Side-chain choices for an antibody Fv against a DUF3562 protein

The surface this antibody Fv covers is a hydrophobic patch running from a loop into a helix, bordered by charged, mostly basic side chains. It belongs to a DUF3562 domain-containing protein from Mycobacteriaceae.

Target sequence: MPPRAGISEQTRIAEIERRLMEQFPGISIEVLDAAVREHHSRFQASPIRDFIPLLVEKRVRQELAEASLSHPVA

Starting design: VH: QITLKESGPTLVKPTQTLTLTCTFSGFSLSTFDIGVSWIRQPPGKALEWLASIFLFDEKANNPSLKSRLTVTKDTSKNQVVLTMTNMDPVDTATYYCARTEVDEDLTRRITIWGQGTLVTVSS VL: DIQMTQSPSSLSTSVGDRVTITCRASQDIYNYLAWYQQKPGKAPKLLIYAADNLESGVASRFSGSGSGTDFTFTISSLQPEDVATYFCQQSFTITSTFGQGTKLEIK

Structure prediction before any mutation:
Amino acid sequence: MPPRAGISEQTRIAEIERRLMEQFPGISIEVLDAAVREHHSRFQASPIRDFIPLLVEKRVRQELAEASLSHPVA
Amino acid sequence: QITLKESGPTLVKPTQTLTLTCTFSGFSLSTFDIGVSWIRQPPGKALEWLASIFLFDEKANNPSLKSRLTVTKDTSKNQVVLTMTNMDPVDTATYYCARTEVDEDLTRRITIWGQGTLVTVSS
Amino acid sequence: DIQMTQSPSSLSTSVGDRVTITCRASQDIYNYLAWYQQKPGKAPKLLIYAADNLESGVASRFSGSGSGTDFTFTISSLQPEDVATYFCQQSFTITSTFGQGTKLEIK
């Protein structure tokens, strides 16, 4: 899905949450939202915003994958 | 070993559309912080960034050329395609594709470049 | 667009000399500046990123410094293989821009 002119950072973060809910259906939306917010907040003071959503998704996926390995869904 | 190679026509007439393919090996567009960029260099002049594409079709195009540029990918073939419409003699340049990383400090690095292909636009 | 003003445009000096090239940005780009080496007929090679970080595998005689708008690239002792054109690049904005280059030659 190509980026649109004027797409806000918040919209791109919401798209990340939607994709992650599809790919990790065993994780509650509350846990997912908390993980996304936590990793997103790391960049709150950054003067560069253009690639923050890419890094947020990377970090959340890594966290969720590690959690899945520690507590595999049978 | 990481490599990238540009392919496509080397001669294009004014007003025609240029299509270049970047074929790469040694990496894939499988992580979010790795992408492919297109950069050009007119003979004897500065490099000019054209476009970048990442895993989920996250794209950035040079705004001065935005309406002329399309970048797409075929991840199964490790290919990225640049399309540039309405070519003009001022677009004569060596066109490069290159592996691009974004690190945790948001630094973009153009780490590995293809050898480049000269595209001449003339009537 | 952020303009990158690079100086000098060309430089001729002797093996073993210290080489200094400057790059000025038209606005604050923090430390989002890189230096590249380009030999004739070849693609650029990344030398320095984030103003002062040496890319892996790059010789220690190359260094960078600066932040904000004023940046310096240094070769501590020029070697024959360093004959090339050197470019700075800002990556603070999405439209990354390059300096016009400095052609380095040996007397």
């Amino acid at each position: 899905m190509p980026p649109r002119a004027g797409i806000s950072e918040q919209t791109r973060i919401a798209e990340i949450e939607r994709r992650l809910m599809e790919q990790f259906p065993g994780i509650s939306i509350e846990v997912l939202d908390a993980a996304v917010r936590e990793h997103h907040s790391r960049f709150q003071a950054s003067p560069i915003r253009d690639f923050i959503p890419l890094l947020v998704e990377k970090r959340v996926r890594q966290e969720l994958a590690e959690a899945s390995l520690s507590h595999p869904v049978a | 070993q990481i490599t990238l190679k540009e392919s496509g026509p080397t001669l294009v007439k004014p007003t025609q559309t240029l299509t270049l393919t970047c074929t790469f090996s040694g990496f894939s567009l499988s992580t979010f912080d790795i992408g492919v960029s297109w950069i050009r260099q007119p003979p004897g002049k500065a490099l000019e960034w054209l476009a970048s594409i990442f895993l989920f079709d996250e794209k950035a195009n040079n705004p001065s050329l935005k309406s002329r540029l399309t970048v797409t990918k075929d991840t199964s073939k490790n290919q990225v395609v640049l399309t540039m419409t309405n070519m003009d003699p001022v677009d004569t340049a060596t066109y490069y594709c290159a592996r691009t990383e974004v690190d945790e400090d948001l630094t973009r690095r153009i780490t590995i470049w293809g050898q480049g292909t000269l595209v001449t636009v003339s009537s | 667009d952020i303009q990158m003003t690079q100086s000098p445009s060309s430089l001729s000096t002797s093996v073993g000399d210290r080489v200094t090239i400057t790059c000025r940005a038209s606005q604050d780009i923090y430390n989002y500046l890189a230096w590249y080496q380009q030999k004739p007929g070849k693609a650029p090679k990344l030398l320095i990123y984030a103003a002062d970080n040496l890319e892996s595998g790059v010789a220690s005689r190359f260094s960078g410094s600066g932040s904000g708008t004023d940046f310096t690239f240094t070769i501590s002792s020029l070697q024959p293989e360093d004959v090339a054109t050197y470019f700075c690049q800002q990556s603070f904005t999405i439209t990354s821009t390059f300096g016009q280059g400095t052609k380095l030659e040996i007397k």

Binder residues carry HC or LC, for heavy or light chain, and unlabelled residues are the target's. Numbering is sequential along each chain. All structures and binding outcomes here are computed, not measured. Each step mutates the baseline, the best design so far.

Step 1 is HC E58→Y, in CDR-H2, where the glutamate forms a salt bridge with target R12 and touches L54. Introduced into the baseline, the mutation produces a predicted gain in binding and is carried forward. The tyrosine lies against R12, P53 and L54 and hydrogen-bonds to the P53 backbone. Its broader packing probably outweighs the lost charge pair.

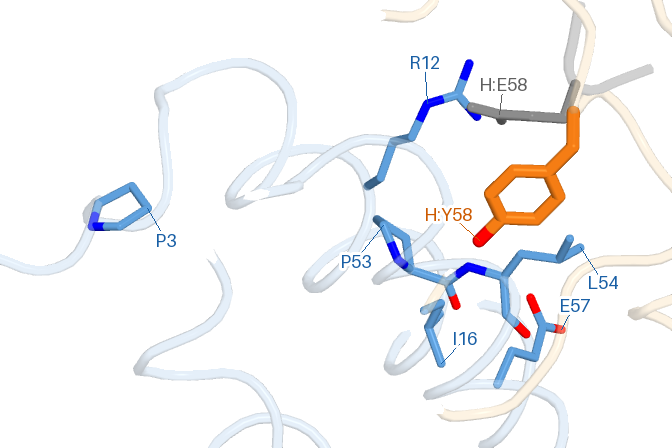
HC E58→Y near R12, P53 and L54, with the old side chain gray, the new one orange and target residues blue. Throughout, dashed lines are the polar contacts of just the one model drawn; the discussion ignores those that don't recur across predictions.

Step 2 is HC F56→I/LC S91→F. The phenylalanine rests against R19, E57 and R61, while the serine grazes I48. With both mutations, the binder likely ranks below the baseline. The isoleucine only brushes R19 and E57, and the new LC ring scarcely reaches I48. Lost HC packing is a plausible cause, though neither mutation is tested alone.

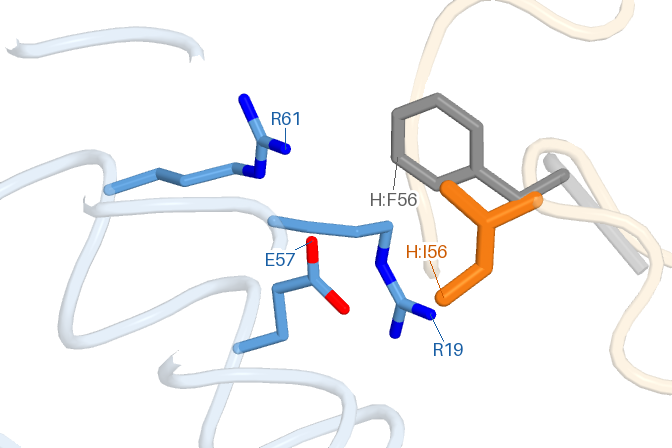
HC F56→I beside R19, E57 and R61.

Step 3, HC F56→E, puts an acid against the same R19, E57 and R61. Bearing this substitution, the binder is expected to bind with about unchanged strength, and the baseline stays. The glutamate forms a salt bridge with R19 but sits near E57, so attraction may offset repulsion and lost packing.

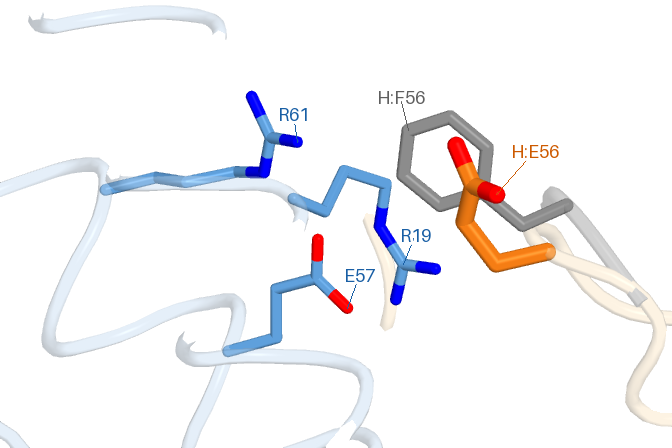
HC F56→E beside R19, E57 and R61.

Step 4 is HC F32→V, in CDR-H1, where the ring contacts L54, E57, K58 and R61. What this does to predicted binding is strengthen it, and the valine joins the baseline. It keeps L54, E57 and K58 but gives up R61, while HC E104 loses packing against R59. A compact side chain may sit more easily against this helix.

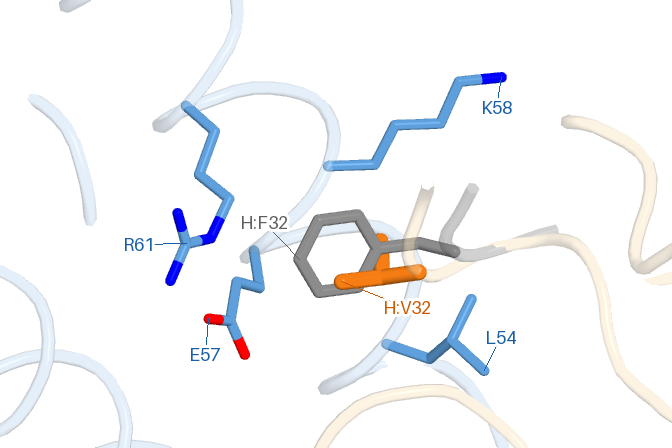
HC F32→V against L54, E57, K58 and R61.

Step 5, HC Y58→R, replaces the tyrosine covering R12, P53 and L54. In the baseline, it produces a large predicted loss in binding. The arginine retains only L54 and lands close to R19, suggesting that repulsion compounds the loss of the ring.

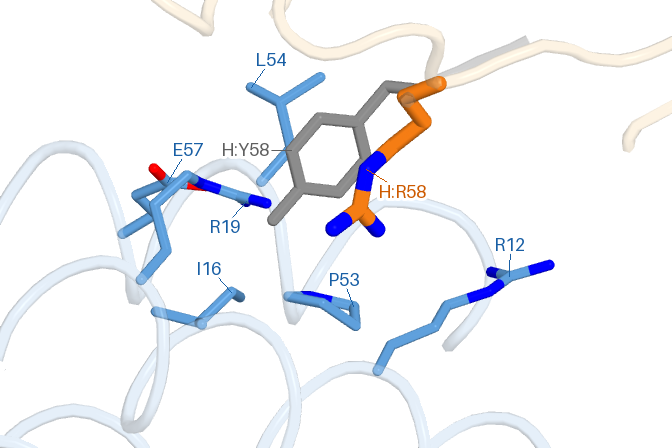
HC Y58→R among R12, R19, P53 and L54.

Step 6 is HC R108→V/LC F92→Y. The CDR-H3 arginine leans on F51, and the CDR-L3 phenylalanine on loop residues P47 and I48. With this pair, the binder likely ranks above the baseline, so both are kept. Those contacts persist and the tyrosine adds a hydrogen bond to the P47 backbone, although HC F54 leaves F51. The new bond or a nonpolar neighbour for F51 could explain the gain, but the credit cannot be divided.

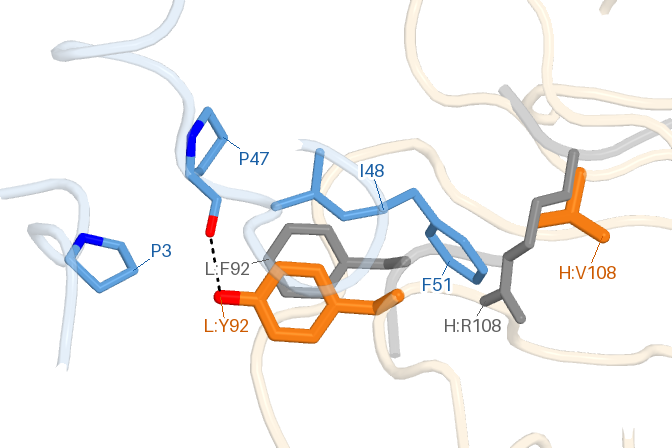
HC R108→V/LC F92→Y near P47, I48 and F51.

Step 7 is HC V102→F/L106→Y, both in CDR-H3. The valine touches F51 and L55, and the leucine nestles among F43, I48, F51, I52 and L55. Bearing these substitutions, the binder is predicted to bind far less strongly. The phenylalanine adds L54 and nearby CDR-H3 residues gain contacts, but the tyrosine finds no stable partner and HC D33 loses packing against K58. The leucine's hydrophobic niche may reject a larger, polar ring, though either mutation could contribute.

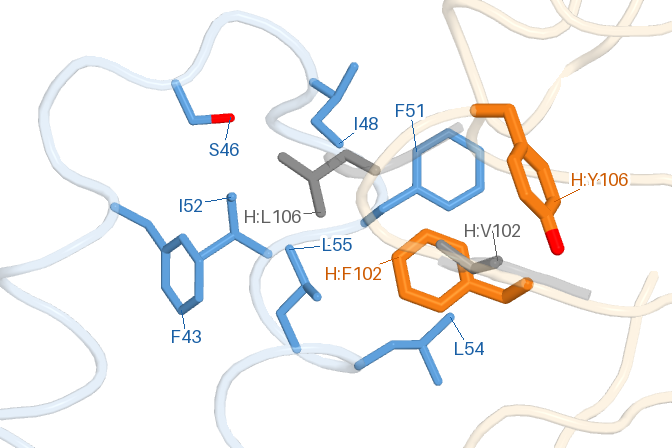
HC V102→F/L106→Y among F43, I48, F51, I52 and L55.

Step 8, HC V32→F, restores the starting residue where valine now contacts E57 and K58. Its modelled effect is to weaken binding greatly. The ring touches only K58, while HC F54 regains F51. As in step 4, the smaller residue seems to fit the helix better.

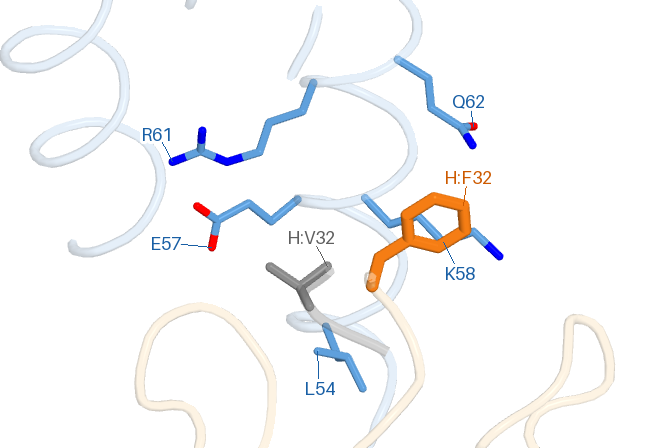
HC V32→F against L54, E57, K58 and R61.

Step 9 is LC Y30→S, in CDR-L1, where the tyrosine lies on P47. Introduced into the baseline, it produces a large loss in computed binding. The serine makes no lasting contact, and LC Y92 loses its hydrogen bond to P47. HC V102 also leaves L55 and HC L106 leaves F43, although HC F54 gains F51. Aromatic rings stack well on proline, and this one may steady the wider interface.

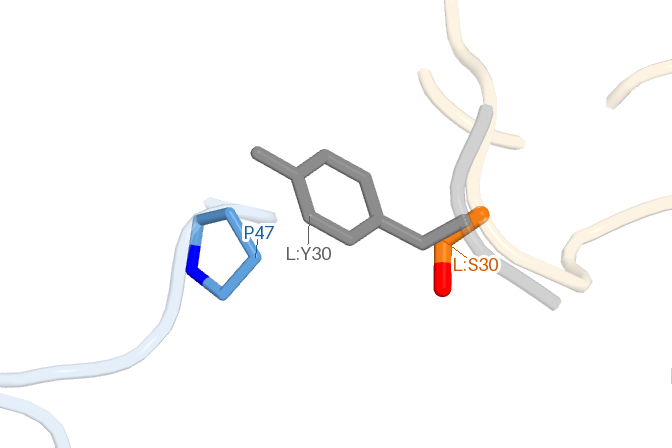
LC Y30→S beside P47.

Step 10, HC F54→Y, adds a hydroxyl to a CDR-H2 ring touching target L54. With it, the binder likely ranks alongside the baseline, which is retained. The tyrosine keeps the same contact, and its hydroxyl apparently finds no partner.

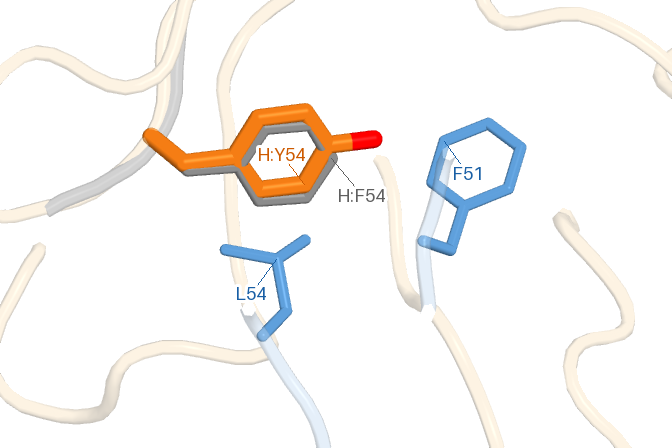
HC F54→Y near F51 and L54.

Step 11 is HC Y58→V. In the current baseline, this tyrosine covers R12, D50, P53 and L54, and its hydrogen bond goes to the D50 backbone. Bearing valine, the binder is expected to bind far less strongly. The complex cannot be modelled reliably, so the new contacts are unknown. Valine is presumably too short to span this site.

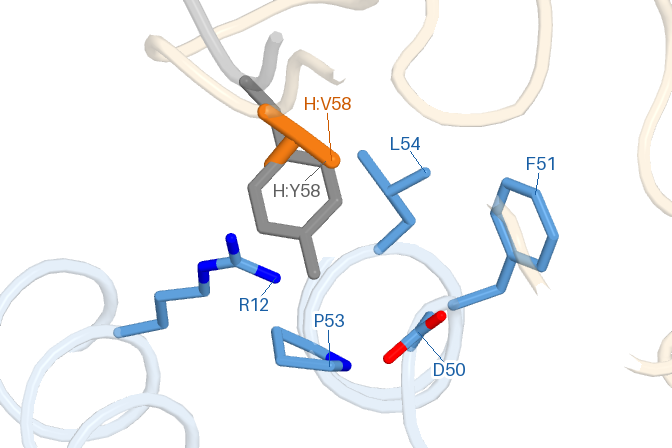
HC Y58→V near R12, D50, P53 and L54.

Step 12 is LC I94→F, in CDR-L3. The isoleucine sits against D50 and F51, with a backbone hydrogen bond to D50. What the mutation does to predicted binding is leave it about as is, and isoleucine stays. Phenylalanine makes the same contacts, so its extra bulk seems to add little.

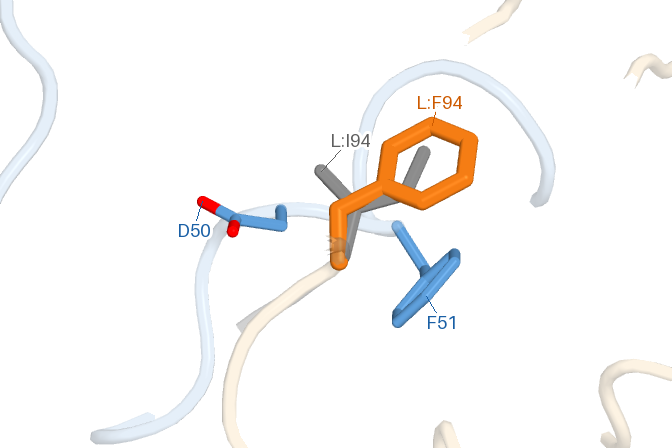
LC I94→F beside D50 and F51.

Step 13, HC F56→W, enlarges the ring lying against R19, E57 and R61. Placed in the baseline, it produces a predicted loss in binding. The tryptophan contacts R19, Q23 and R61 and hydrogen-bonds to E57, while HC V102 loses L55. The local contacts do not explain the loss, though the bulkier ring may disturb packing elsewhere.

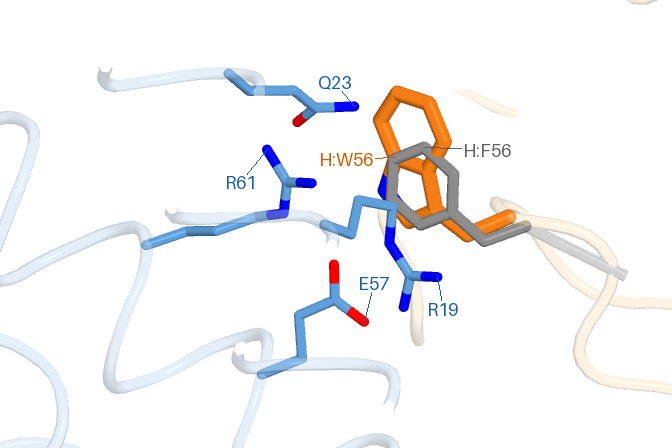
HC F56→W among R19, Q23, E57 and R61.

Step 14 is HC D33→V, at a CDR-H1 aspartate that forms a salt bridge with K58. With valine, the binder likely ranks level with the baseline, which keeps its aspartate. The valine touches L54 and K58, so nonpolar contact may compensate for the charge pair.

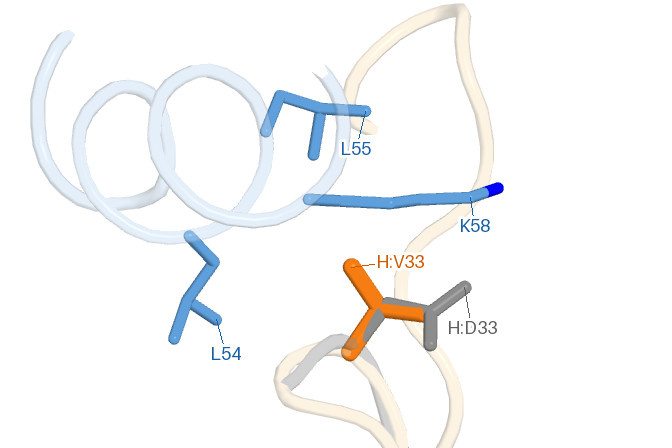
HC D33→V near L54, L55 and K58.

Step 15 is HC D33→R/LC Y32→A. The aspartate pairs with K58, and the CDR-L1 tyrosine rests on I48. Bearing both substitutions, the binder is predicted to bind much less strongly. No dependable binding arrangement emerges. Repulsion from K58 and lost cover for I48 are both plausible causes, and this step cannot separate them.

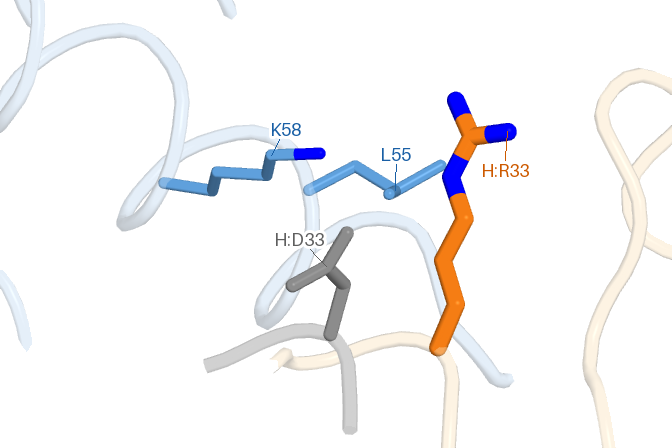
HC D33→R near L55 and K58.

Step 16, LC I94→G, removes the side chain lying against D50 and F51. Its computed effect is to weaken binding sharply. The backbone hydrogen bond survives and HC F54 picks up F51, but the glycine provides no packing. The bond alone appears insufficient, and glycine may also loosen the loop.

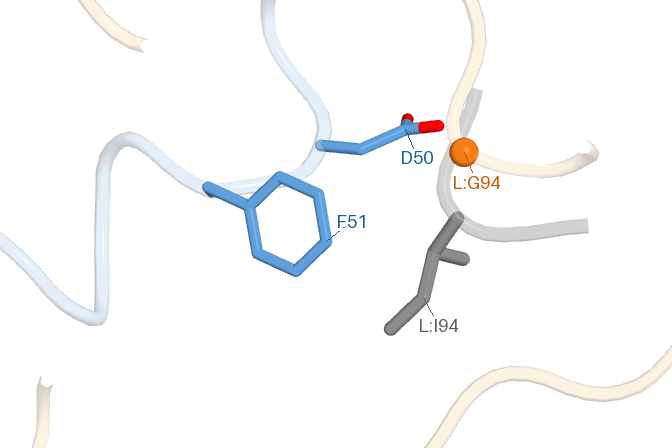
LC I94→G beside D50 and F51.

Step 17 is HC Y58→V/E104→Q. The tyrosine spans R12, D50, P53 and L54, and the CDR-H3 glutamate forms salt bridges with K58 and R59. Introduced together, the mutations produce a large predicted loss in binding. The binder again has no reliable placement. Since the valine alone does this in step 11, the effect of neutralizing the glutamate remains unknown.

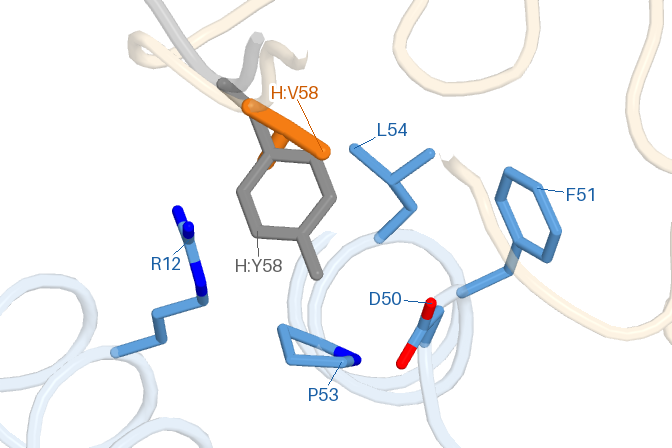
HC Y58→V, laid onto the earlier design's pose, near R12, D50, P53 and L54.

Step 18, LC I94→Y, returns to the isoleucine against D50 and F51. With tyrosine, the binder likely ranks far below the baseline. Local contacts persist, while HC Y58 loses P53, HC L106 loses F43, and HC F54 and HC Y58 gain F51. Because phenylalanine is tolerated, ring size is an unlikely cause. The hydroxyl may be hard to accommodate, shifting its neighbours.

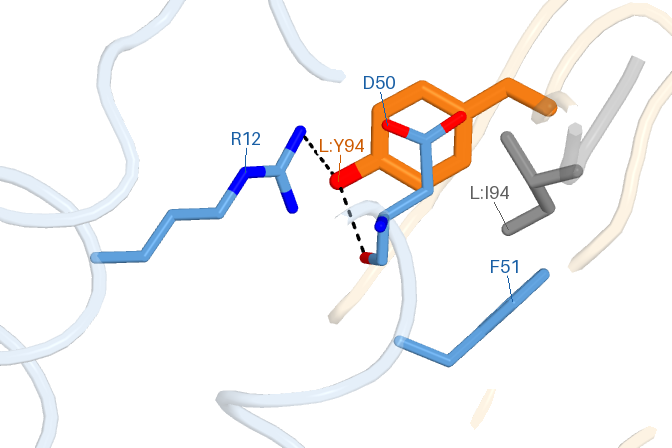
LC I94→Y near R12, D50 and F51.

The best design overall is the baseline set in step 6, carrying HC F32→V/E58→Y/R108→V and LC F92→Y. It is predicted to bind far better than the start, with a confidently modelled interface.

Final design: VH: QITLKESGPTLVKPTQTLTLTCTFSGFSLSTVDIGVSWIRQPPGKALEWLASIFLFDYKANNPSLKSRLTVTKDTSKNQVVLTMTNMDPVDTATYYCARTEVDEDLTVRITIWGQGTLVTVSS VL: DIQMTQSPSSLSTSVGDRVTITCRASQDIYNYLAWYQQKPGKAPKLLIYAADNLESGVASRFSGSGSGTDFTFTISSLQPEDVATYFCQQSYTITSTFGQGTKLEIK

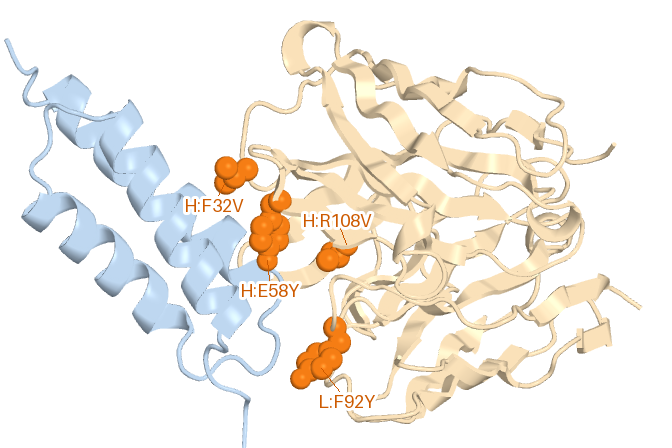
The whole final complex, with the target pale blue, the binder pale orange and side chains that differ from the start as orange spheres.

For this target, the predictions favor compact, nonpolar side chains over the hydrophobic centre. HC V102, HC L106 and HC V108 gather around F51, joined by isoleucine or phenylalanine at LC 94. Tyrosines at LC 30, LC 32 and LC 92 cover the loop at P47 and I48, though only LC 30 is tested alone. HC 58 does best with a tyrosine spanning R12, P53 and L54, and HC 32 with a small valine against the helix.

The charged border allows more choice. HC 56 accepts phenylalanine or glutamate, and HC 33 aspartate or valine, while HC E104 pairs with K58 and R59. The predictions disfavor arginine or valine at HC 58, phenylalanine at HC 32, tryptophan at HC 56, serine at LC 30, glycine or tyrosine at LC 94, and aromatic rings at HC 102 and HC 106 together.